# Side-chain changes in a minibinder against an Asgard cofactor biosynthesis domain

The starting design was a 66-residue minibinder with two helices joined by a loop, and it had no reliably predicted position on its target. That target was a dinitrogenase iron-molybdenum cofactor biosynthesis domain-containing protein from the Asgard group, possibly represented here by a single domain. All structures and effects were computed, and none was confirmed by experiment.

Target sequence: MNAQKIAVTADIENGLNSPISGHFGHCRAFIVTTIEDGEIAKVETIPNLSHSSCAEPVNQLVELGVDVLITMGMGMKPFMTAQQLGLTIVRSGNATVGDAVRAYLKGLGEIMDRDGLCGGAGGGCH

Starting binder sequence: SAAERRELRQLLDQLAGVLAAYQRNEQRLQQGQDPREYIRNQAELIEDAARIIRRIAEALRRLAAQ

Predicted starting complex, target first:
């Protein structure tokens, strides 16, 4: 009923055990999970094909049908693109992809708003 | 706003997922799960649901302040 896709940034591709990347725009890959009835039903690894700003991966994720992106931080430009395209950004300090997704499913994830962005002045959202 | 409506929808999806987990655990008890484990699991799920419900109420209050 409530199937949705949740993506998480990763630099090491080890499924749900992948550490979360601190480099949203330059991470190696996205670990995309499909959620059915509150459980992870499928895990896919999608390479990050971005060659430009941090906003390009947002378009890639939306085209894949991703509803939620979990990351450690995000700059203003990709955040505004996400808002316009209907991608919800959740900030997480969890160690692994699996922990972050499970925390989100329990209502523990911090949905990012403009005030939670990295640096305000375009500082490092690594 | 569209972003606020998306947030509310996502919180409702989280709640539905927690309730589905609760129902699955009821089935496991009927199939012979240890009753002490059942009680611990259901208590944790109720705490999760309460957290999500509080966030839903907060989101609704923000929309009402518009």
């Amino acid at each position: 009923m409530n199937a949705q896709k949740i993506a998480v940034t990763a630099d090491i591709e080890n499924g749900l055990n992948s550490p979360i990347s601190g480099h949203f725009g330059h991470c190696r890959a996205f670990i995309v999970t499909t959620i059915e009835d509150g459980e992870i039903a499928k895990v896919e690894t999608i390479p990050n094909l971005s060659h430009s700003s941090c906003a390009e991966p947002v378009n890639q994720l939306v085209e894949l049908g991703v509803d939620v992106l979990i990351t450690m931080g995000m700059g203003m430009k990709p955040f505004m693109t996400a808002q316009q395209l209907g991608l919800t950004i959740v900030r997480s300090g969890n160690a692994t992809v699996g922990d972050a997704v499970r925390a989100y499913l329990k209502g523990l994830g911090e949905i990012m708003d403009r005030d939670g962005l990295c640096g305000g002045a375009g500082g490092g959202c690594h | 706003s569209a972003a606020e409506r998306r947030e509310l929808r996502q919180l409702l999806d989280q709640l539905a997922g927690v309730l589905a987990a609760y129902q699955r655990n009821e089935q496991r008890l009927q199939q012979g799960q240890d009753p002490r484990e059942y009680i611990r699991n259901q208590a944790e799920l109720i705490e999760d649901a309460a957290r999500i419900i509080r966030r839903i109420a907060e989101a609704l209050r923000r929309l009402a302040a518009q």

Design 1. With A changed to F at position 20, the predicted affinity of the binder fell below that of the start. The change put a large aromatic ring in place of a methyl group on the first helix. Neither version could be placed reliably on the target, so no contact explained the decline.

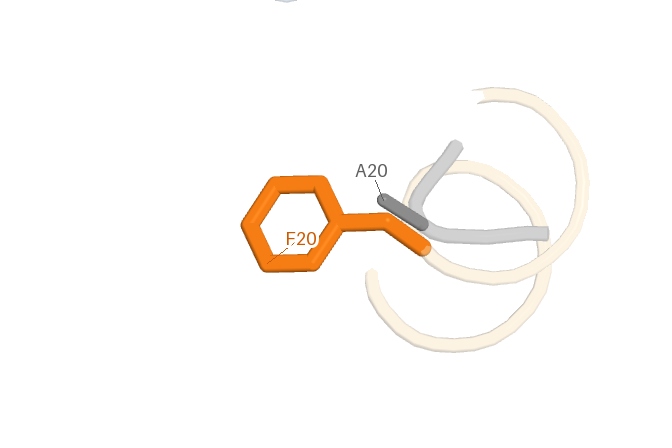
A to F at position 20, with the old side chain gray, the new one orange, and no target residue (blue in other close-ups) near enough to draw. In every panel, a dashed line is a polar contact in that particular model; the text follows the consensus of the predictions, so the two can differ.

Design 2. Changing Q to R at position 10 of the starting design seemed to hurt predicted binding. A neutral amide on the first helix became a longer, positively charged group. The binder's placement stayed uncertain, leaving the cause unclear, and the change was dropped.

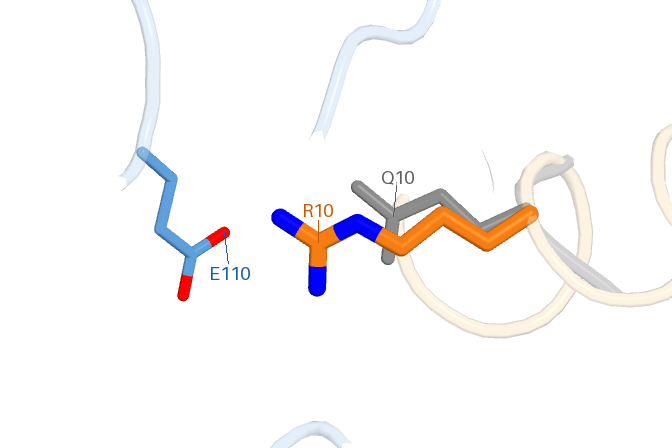
Q to R at position 10, with target E110.

Design 3. In silico, R to Y at position 55 was expected to lower affinity relative to the start. This exchanged a flexible cation on the second helix for a neutral aromatic ring. There were again no dependable contacts to compare, and the start remained the best design so far.

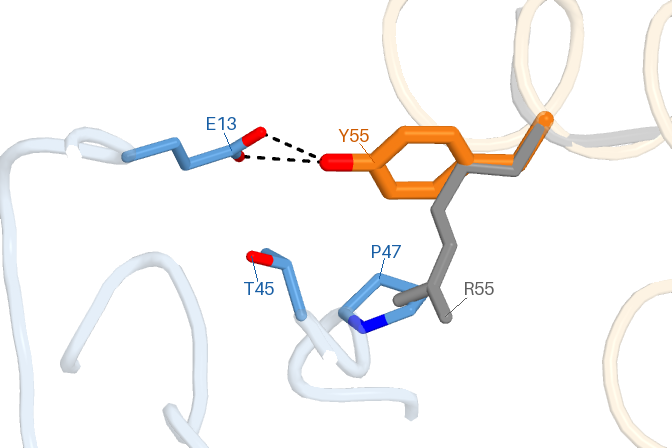
R to Y at position 55, with target E13, T45 and P47.

Design 4. The design with R to K at position 55 looked like an improvement on the start in predicted binding. The previously unplaced binder now took a defined position, with K55 hydrogen bonding to the backbone of target loop residues G107 and G109. Since R and K are both positive, the compact ammonium tip of K probably fitted this loop better than a broad guanidinium group or a tyrosine ring. K55 was carried forward.

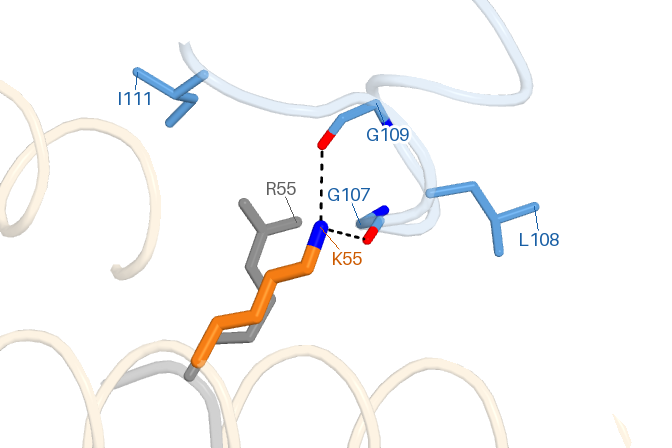
R to K at position 55, with target G107, L108, G109 and I111.

Design 5. The modelled interface for D to Y at position 48 was likely far worse than that of the best design so far. On the second helix, D48 had rested against target K106, whereas the Y48 binder had no settled position. Both the added bulk and the loss of negative charge beside a lysine may have contributed.

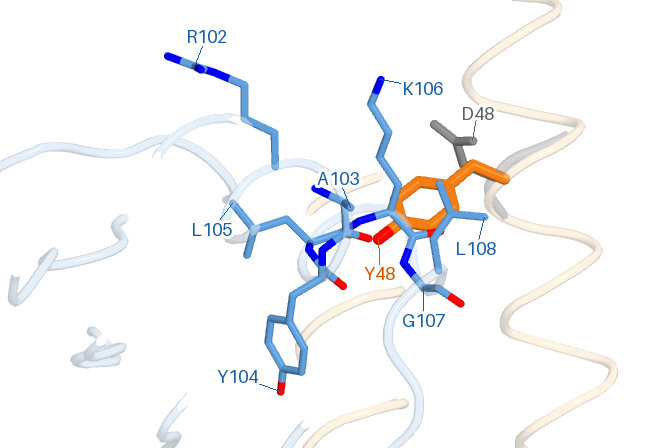
D to Y at position 48, overlaid on the earlier pose, with target R102 through L108.

Design 6. With Q changed to F at position 14, computed affinity fell sharply. Q14, on the first helix, had lain against target Y104 and hydrogen bonded to its backbone. A phenyl ring cannot supply that bond, which may explain why the binder could no longer be placed reliably.

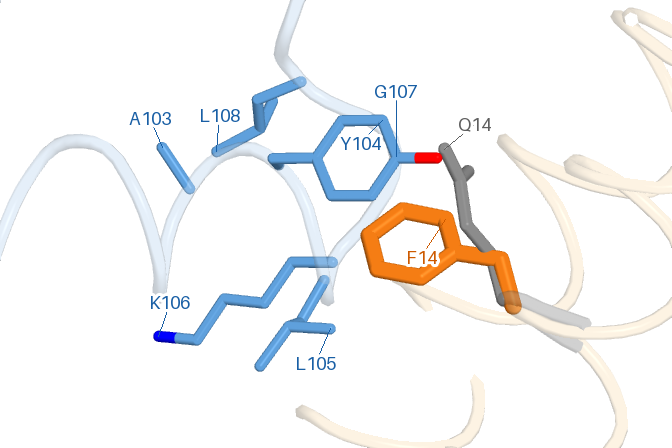
Q to F at position 14, overlaid on the earlier pose, with target A103 through L108.

Design 7. Changing D to Q at position 48 seemed to hurt predicted binding severely. The arrangement in which D48 met target K106 gave way to an uncertain one. Because Q is polar and only modestly larger, aromatic bulk alone could not account for this position's sensitivity, suggesting a need for the charge or short reach of D.

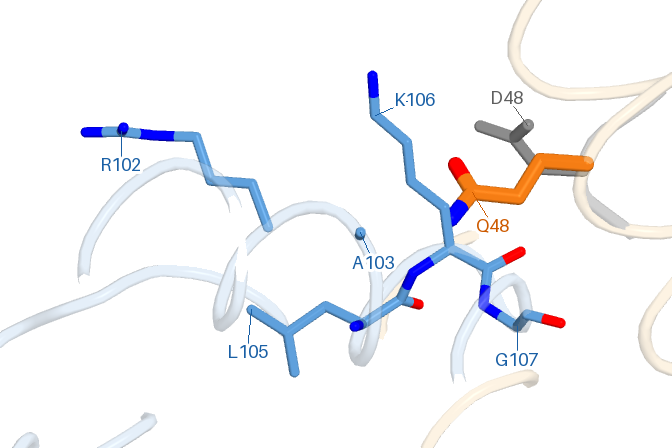
D to Q at position 48, overlaid on the earlier pose, with target L105, K106 and G107.

Design 8. In silico, G to F at position 17 was expected to lower affinity greatly. G17, on the first helix, had only grazed target loop residues D37 and G38, and with F there the binding position became unresolved. The absence of a side chain probably let the helix approach a loop that left no room for a ring.

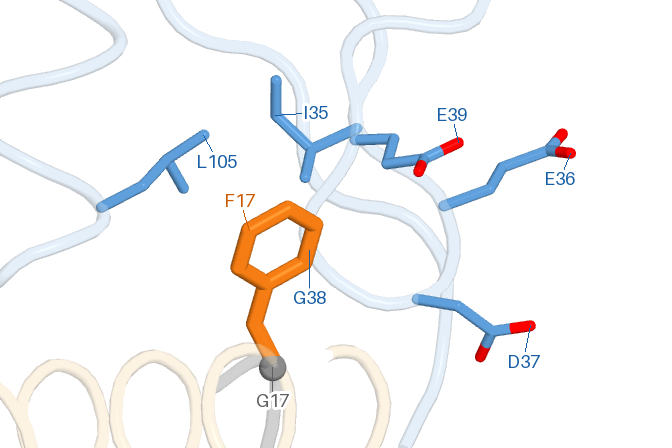
G to F at position 17, overlaid on the earlier pose, with target I35 through E39 and L105.

Design 9. The design with D to F at position 48 looked like a large step backward in predicted binding. As with Y and Q, no dependable arrangement replaced the one that held D48 against target K106. All three replacements were larger and uncharged, so the effects of size and charge could not be separated.

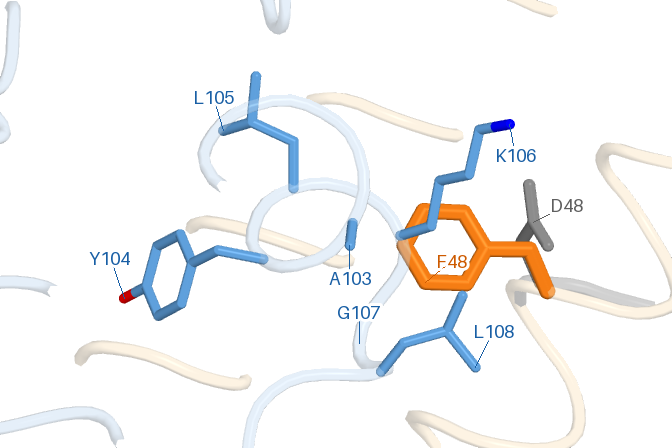
D to F at position 48, overlaid on the earlier pose, with target A103 through L108.

Design 10. The modelled interface for D to A at position 13 was likely about equal to that of the best design so far. D13, on the first helix, had brushed target M1 and Q4, while A13 made no consistent contact. Those marginal contacts apparently contributed little, and the change was not kept.

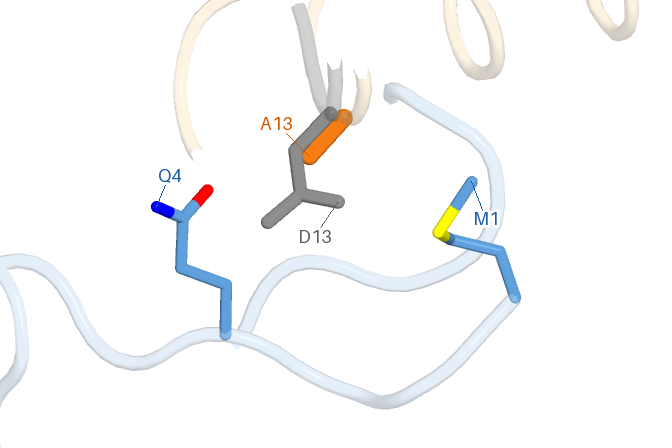
D to A at position 13, with target M1 and Q4.

Design 11. With D changed to W at position 13, predicted affinity dropped steeply. Where D13 had lightly touched target M1 and Q4, the W13 binder found no clear placement. Since A had removed the charge without evident cost, crowding of the target's N-terminal region by the large indole was the likelier cause.

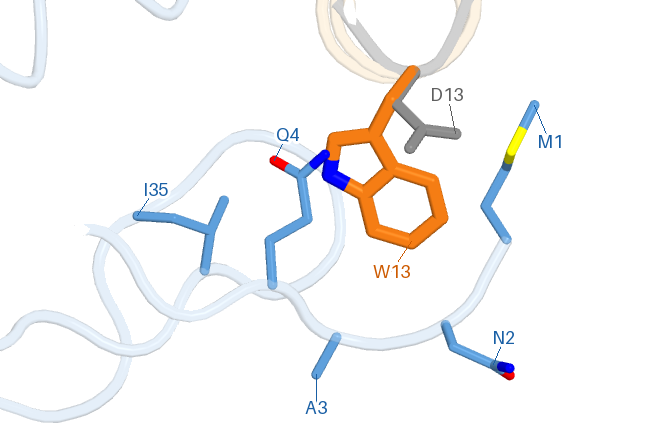
D to W at position 13, overlaid on the earlier pose, with target M1 through Q4 and I35.

Design 12. Changing R to E at position 51 seemed to do great harm to computed binding. R51, on the second helix, had hydrogen bonded to the backbone of target K106 and lain against L108. A carboxylate cannot donate that bond and tends to repel backbone carbonyl oxygens, a plausible reason why the binder lost its defined position.

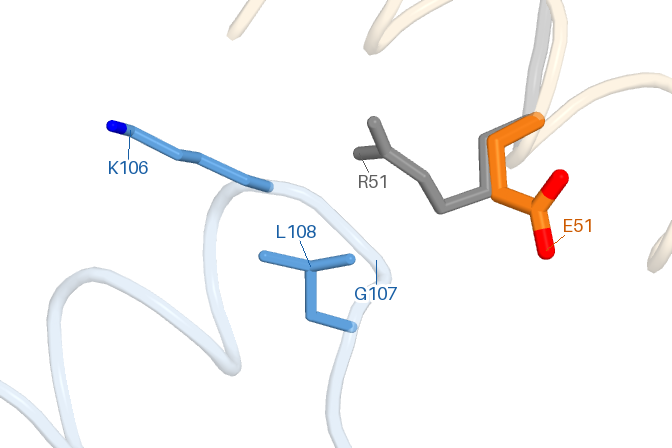
R to E at position 51, overlaid on the earlier pose, with target K106, G107 and L108.

Design 13. In silico, Q to L at position 10 was expected to raise affinity greatly. Binder Q10 had skimmed target Q4, D67, V68, T88, Y104 and I111, whereas L10 packed against the strand residues V68 and T88. A nonpolar side chain probably suited their methyl groups better than an amide or the charged R tried earlier. L10 joined K55 in the best design so far.

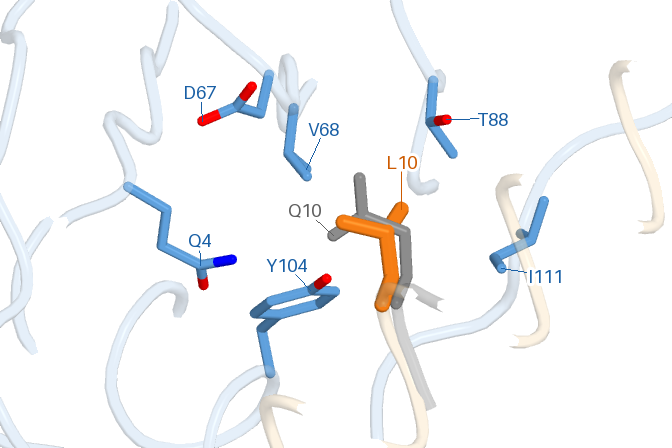
Q to L at position 10, with target Q4, D67, V68, T88, Y104 and I111.

Design 14. The design with Q to E at position 33 looked like a major setback in predicted binding. Q33 lay in the binder's loop and made no lasting contact with the target, yet adding a negative charge there left the whole binder's placement uncertain. The contacts did not explain this result.

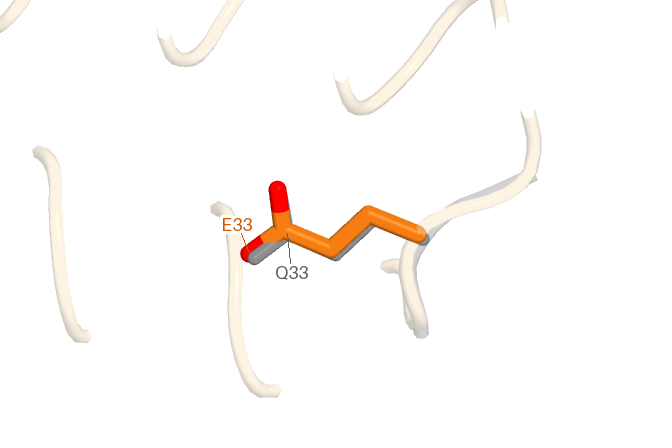
Q to E at position 33, overlaid on the earlier pose, with no target residue near enough to draw.

Design 15. The modelled interface for L to N at position 45 was likely far better than that of the best design so far. A hydrophobic side chain on the second helix became a polar amide, but neither touched the target consistently. Any benefit was presumably indirect, as the contacts offered no explanation. N45 was carried forward with L10 and K55.

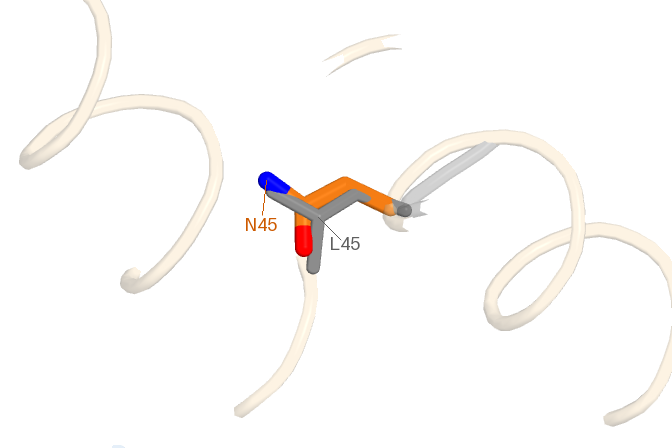
L to N at position 45, with no target residue near enough to draw.

Design 16. With K changed to T at position 55, expected affinity fell sharply. K55 had bridged the backbone of target G107 and G109, and with T the binder no longer docked in a reliable way. The short, neutral threonine probably could not span those sites, consistent with the preference for K over R and Y.

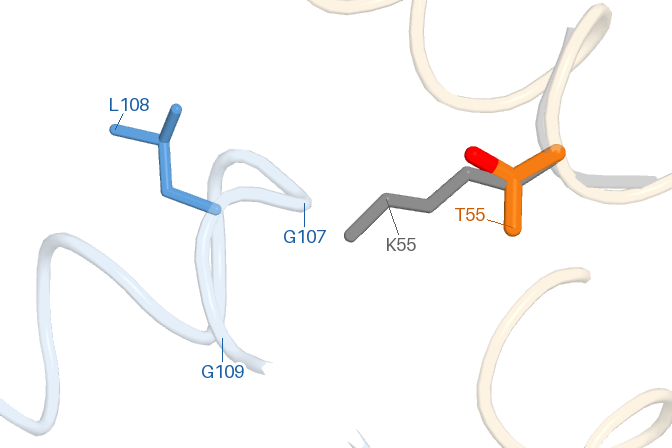
K to T at position 55, overlaid on the earlier pose, with target G107, L108 and G109.

Design 17. Changing R to K at position 51 seemed to weaken predicted binding severely. R51 had bonded to the backbone of target K106 and packed against L108, but K51 only grazed L108. Binder K55 also lost its hydrogen bond to target G109. Positive charge was evidently not enough, and the longer reach and multiple hydrogen bond donors of R probably mattered.

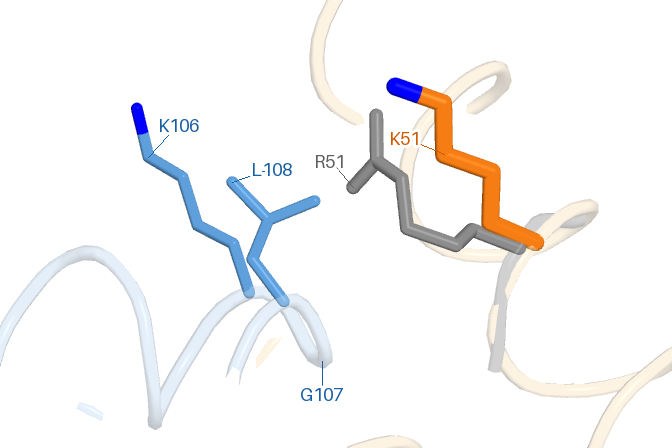
R to K at position 51, with target K106, G107 and L108.

Design 18. In silico, L to I at position 10 was expected to lower affinity greatly. I10 kept the packing of L10 against target V68 and T88 and also met Y104, so no lost contact accounted for the decline. Branching nearer the backbone may have suited the helix or the local surface less well. L10 was retained.

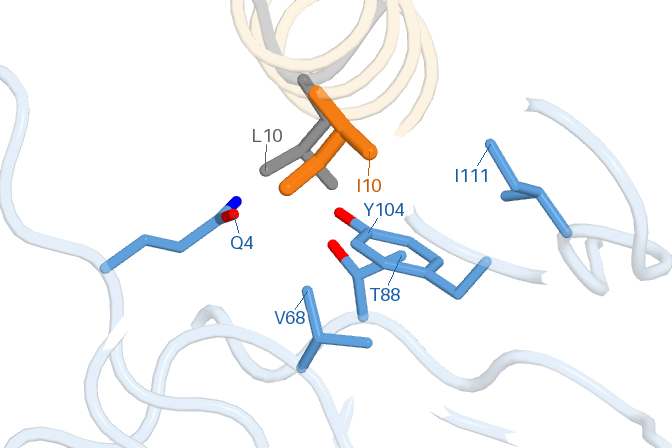
L to I at position 10, with target Q4, V68, T88, Y104 and I111.

The best design overall was design 15, which combined Q to L at position 10, L to N at position 45 and R to K at position 55. Its interface was modelled with confidence, and its predicted binding was far better than that of the start.

Final binder sequence: SAAERRELRLLLDQLAGVLAAYQRNEQRLQQGQDPREYIRNQAENIEDAARIIRKIAEALRRLAAQ

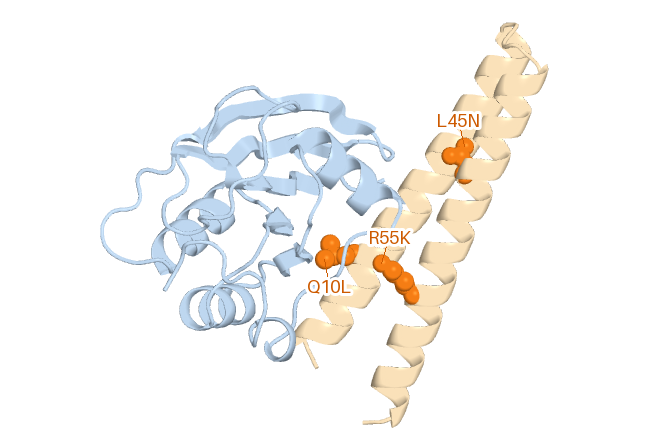
The whole final complex, with the target pale blue, the binder pale orange and the side chains that differ from the start as orange spheres.

The predictions favored a binder whose second helix offered precisely placed hydrogen bond donors to the target backbone from K106 to G109. Position 51 called for R, which bonded to target K106 and lay against L108, while position 55 called for K, which reached G107 and G109. The two cations were not interchangeable at either site. A short acidic residue was preferred at position 48, beside target K106. Binder E44 formed a salt bridge with that same lysine, and binder I52 rested on target K106 and G107, although neither position was varied.

On the first helix, the predictions favored L at position 10 against target V68 and T88, Q at position 14 for its bond to the backbone of target Y104, and G over a bulky ring at position 17. Further contacts came from binder R6 with target G86 and T88, binder E7 with target I111, and binder A20 with target D37. Binder R24 bonded to the backbone of target D37 and formed a salt bridge with E39.

The predictions argued against aromatic side chains at binder positions 13, 14, 17 and 48, charge reversal at 51, Y or T at 55, and even the close substitution of I for L at 10. Away from the interface, they favored N over L at position 45 and Q over E at position 33, for reasons the contacts did not reveal.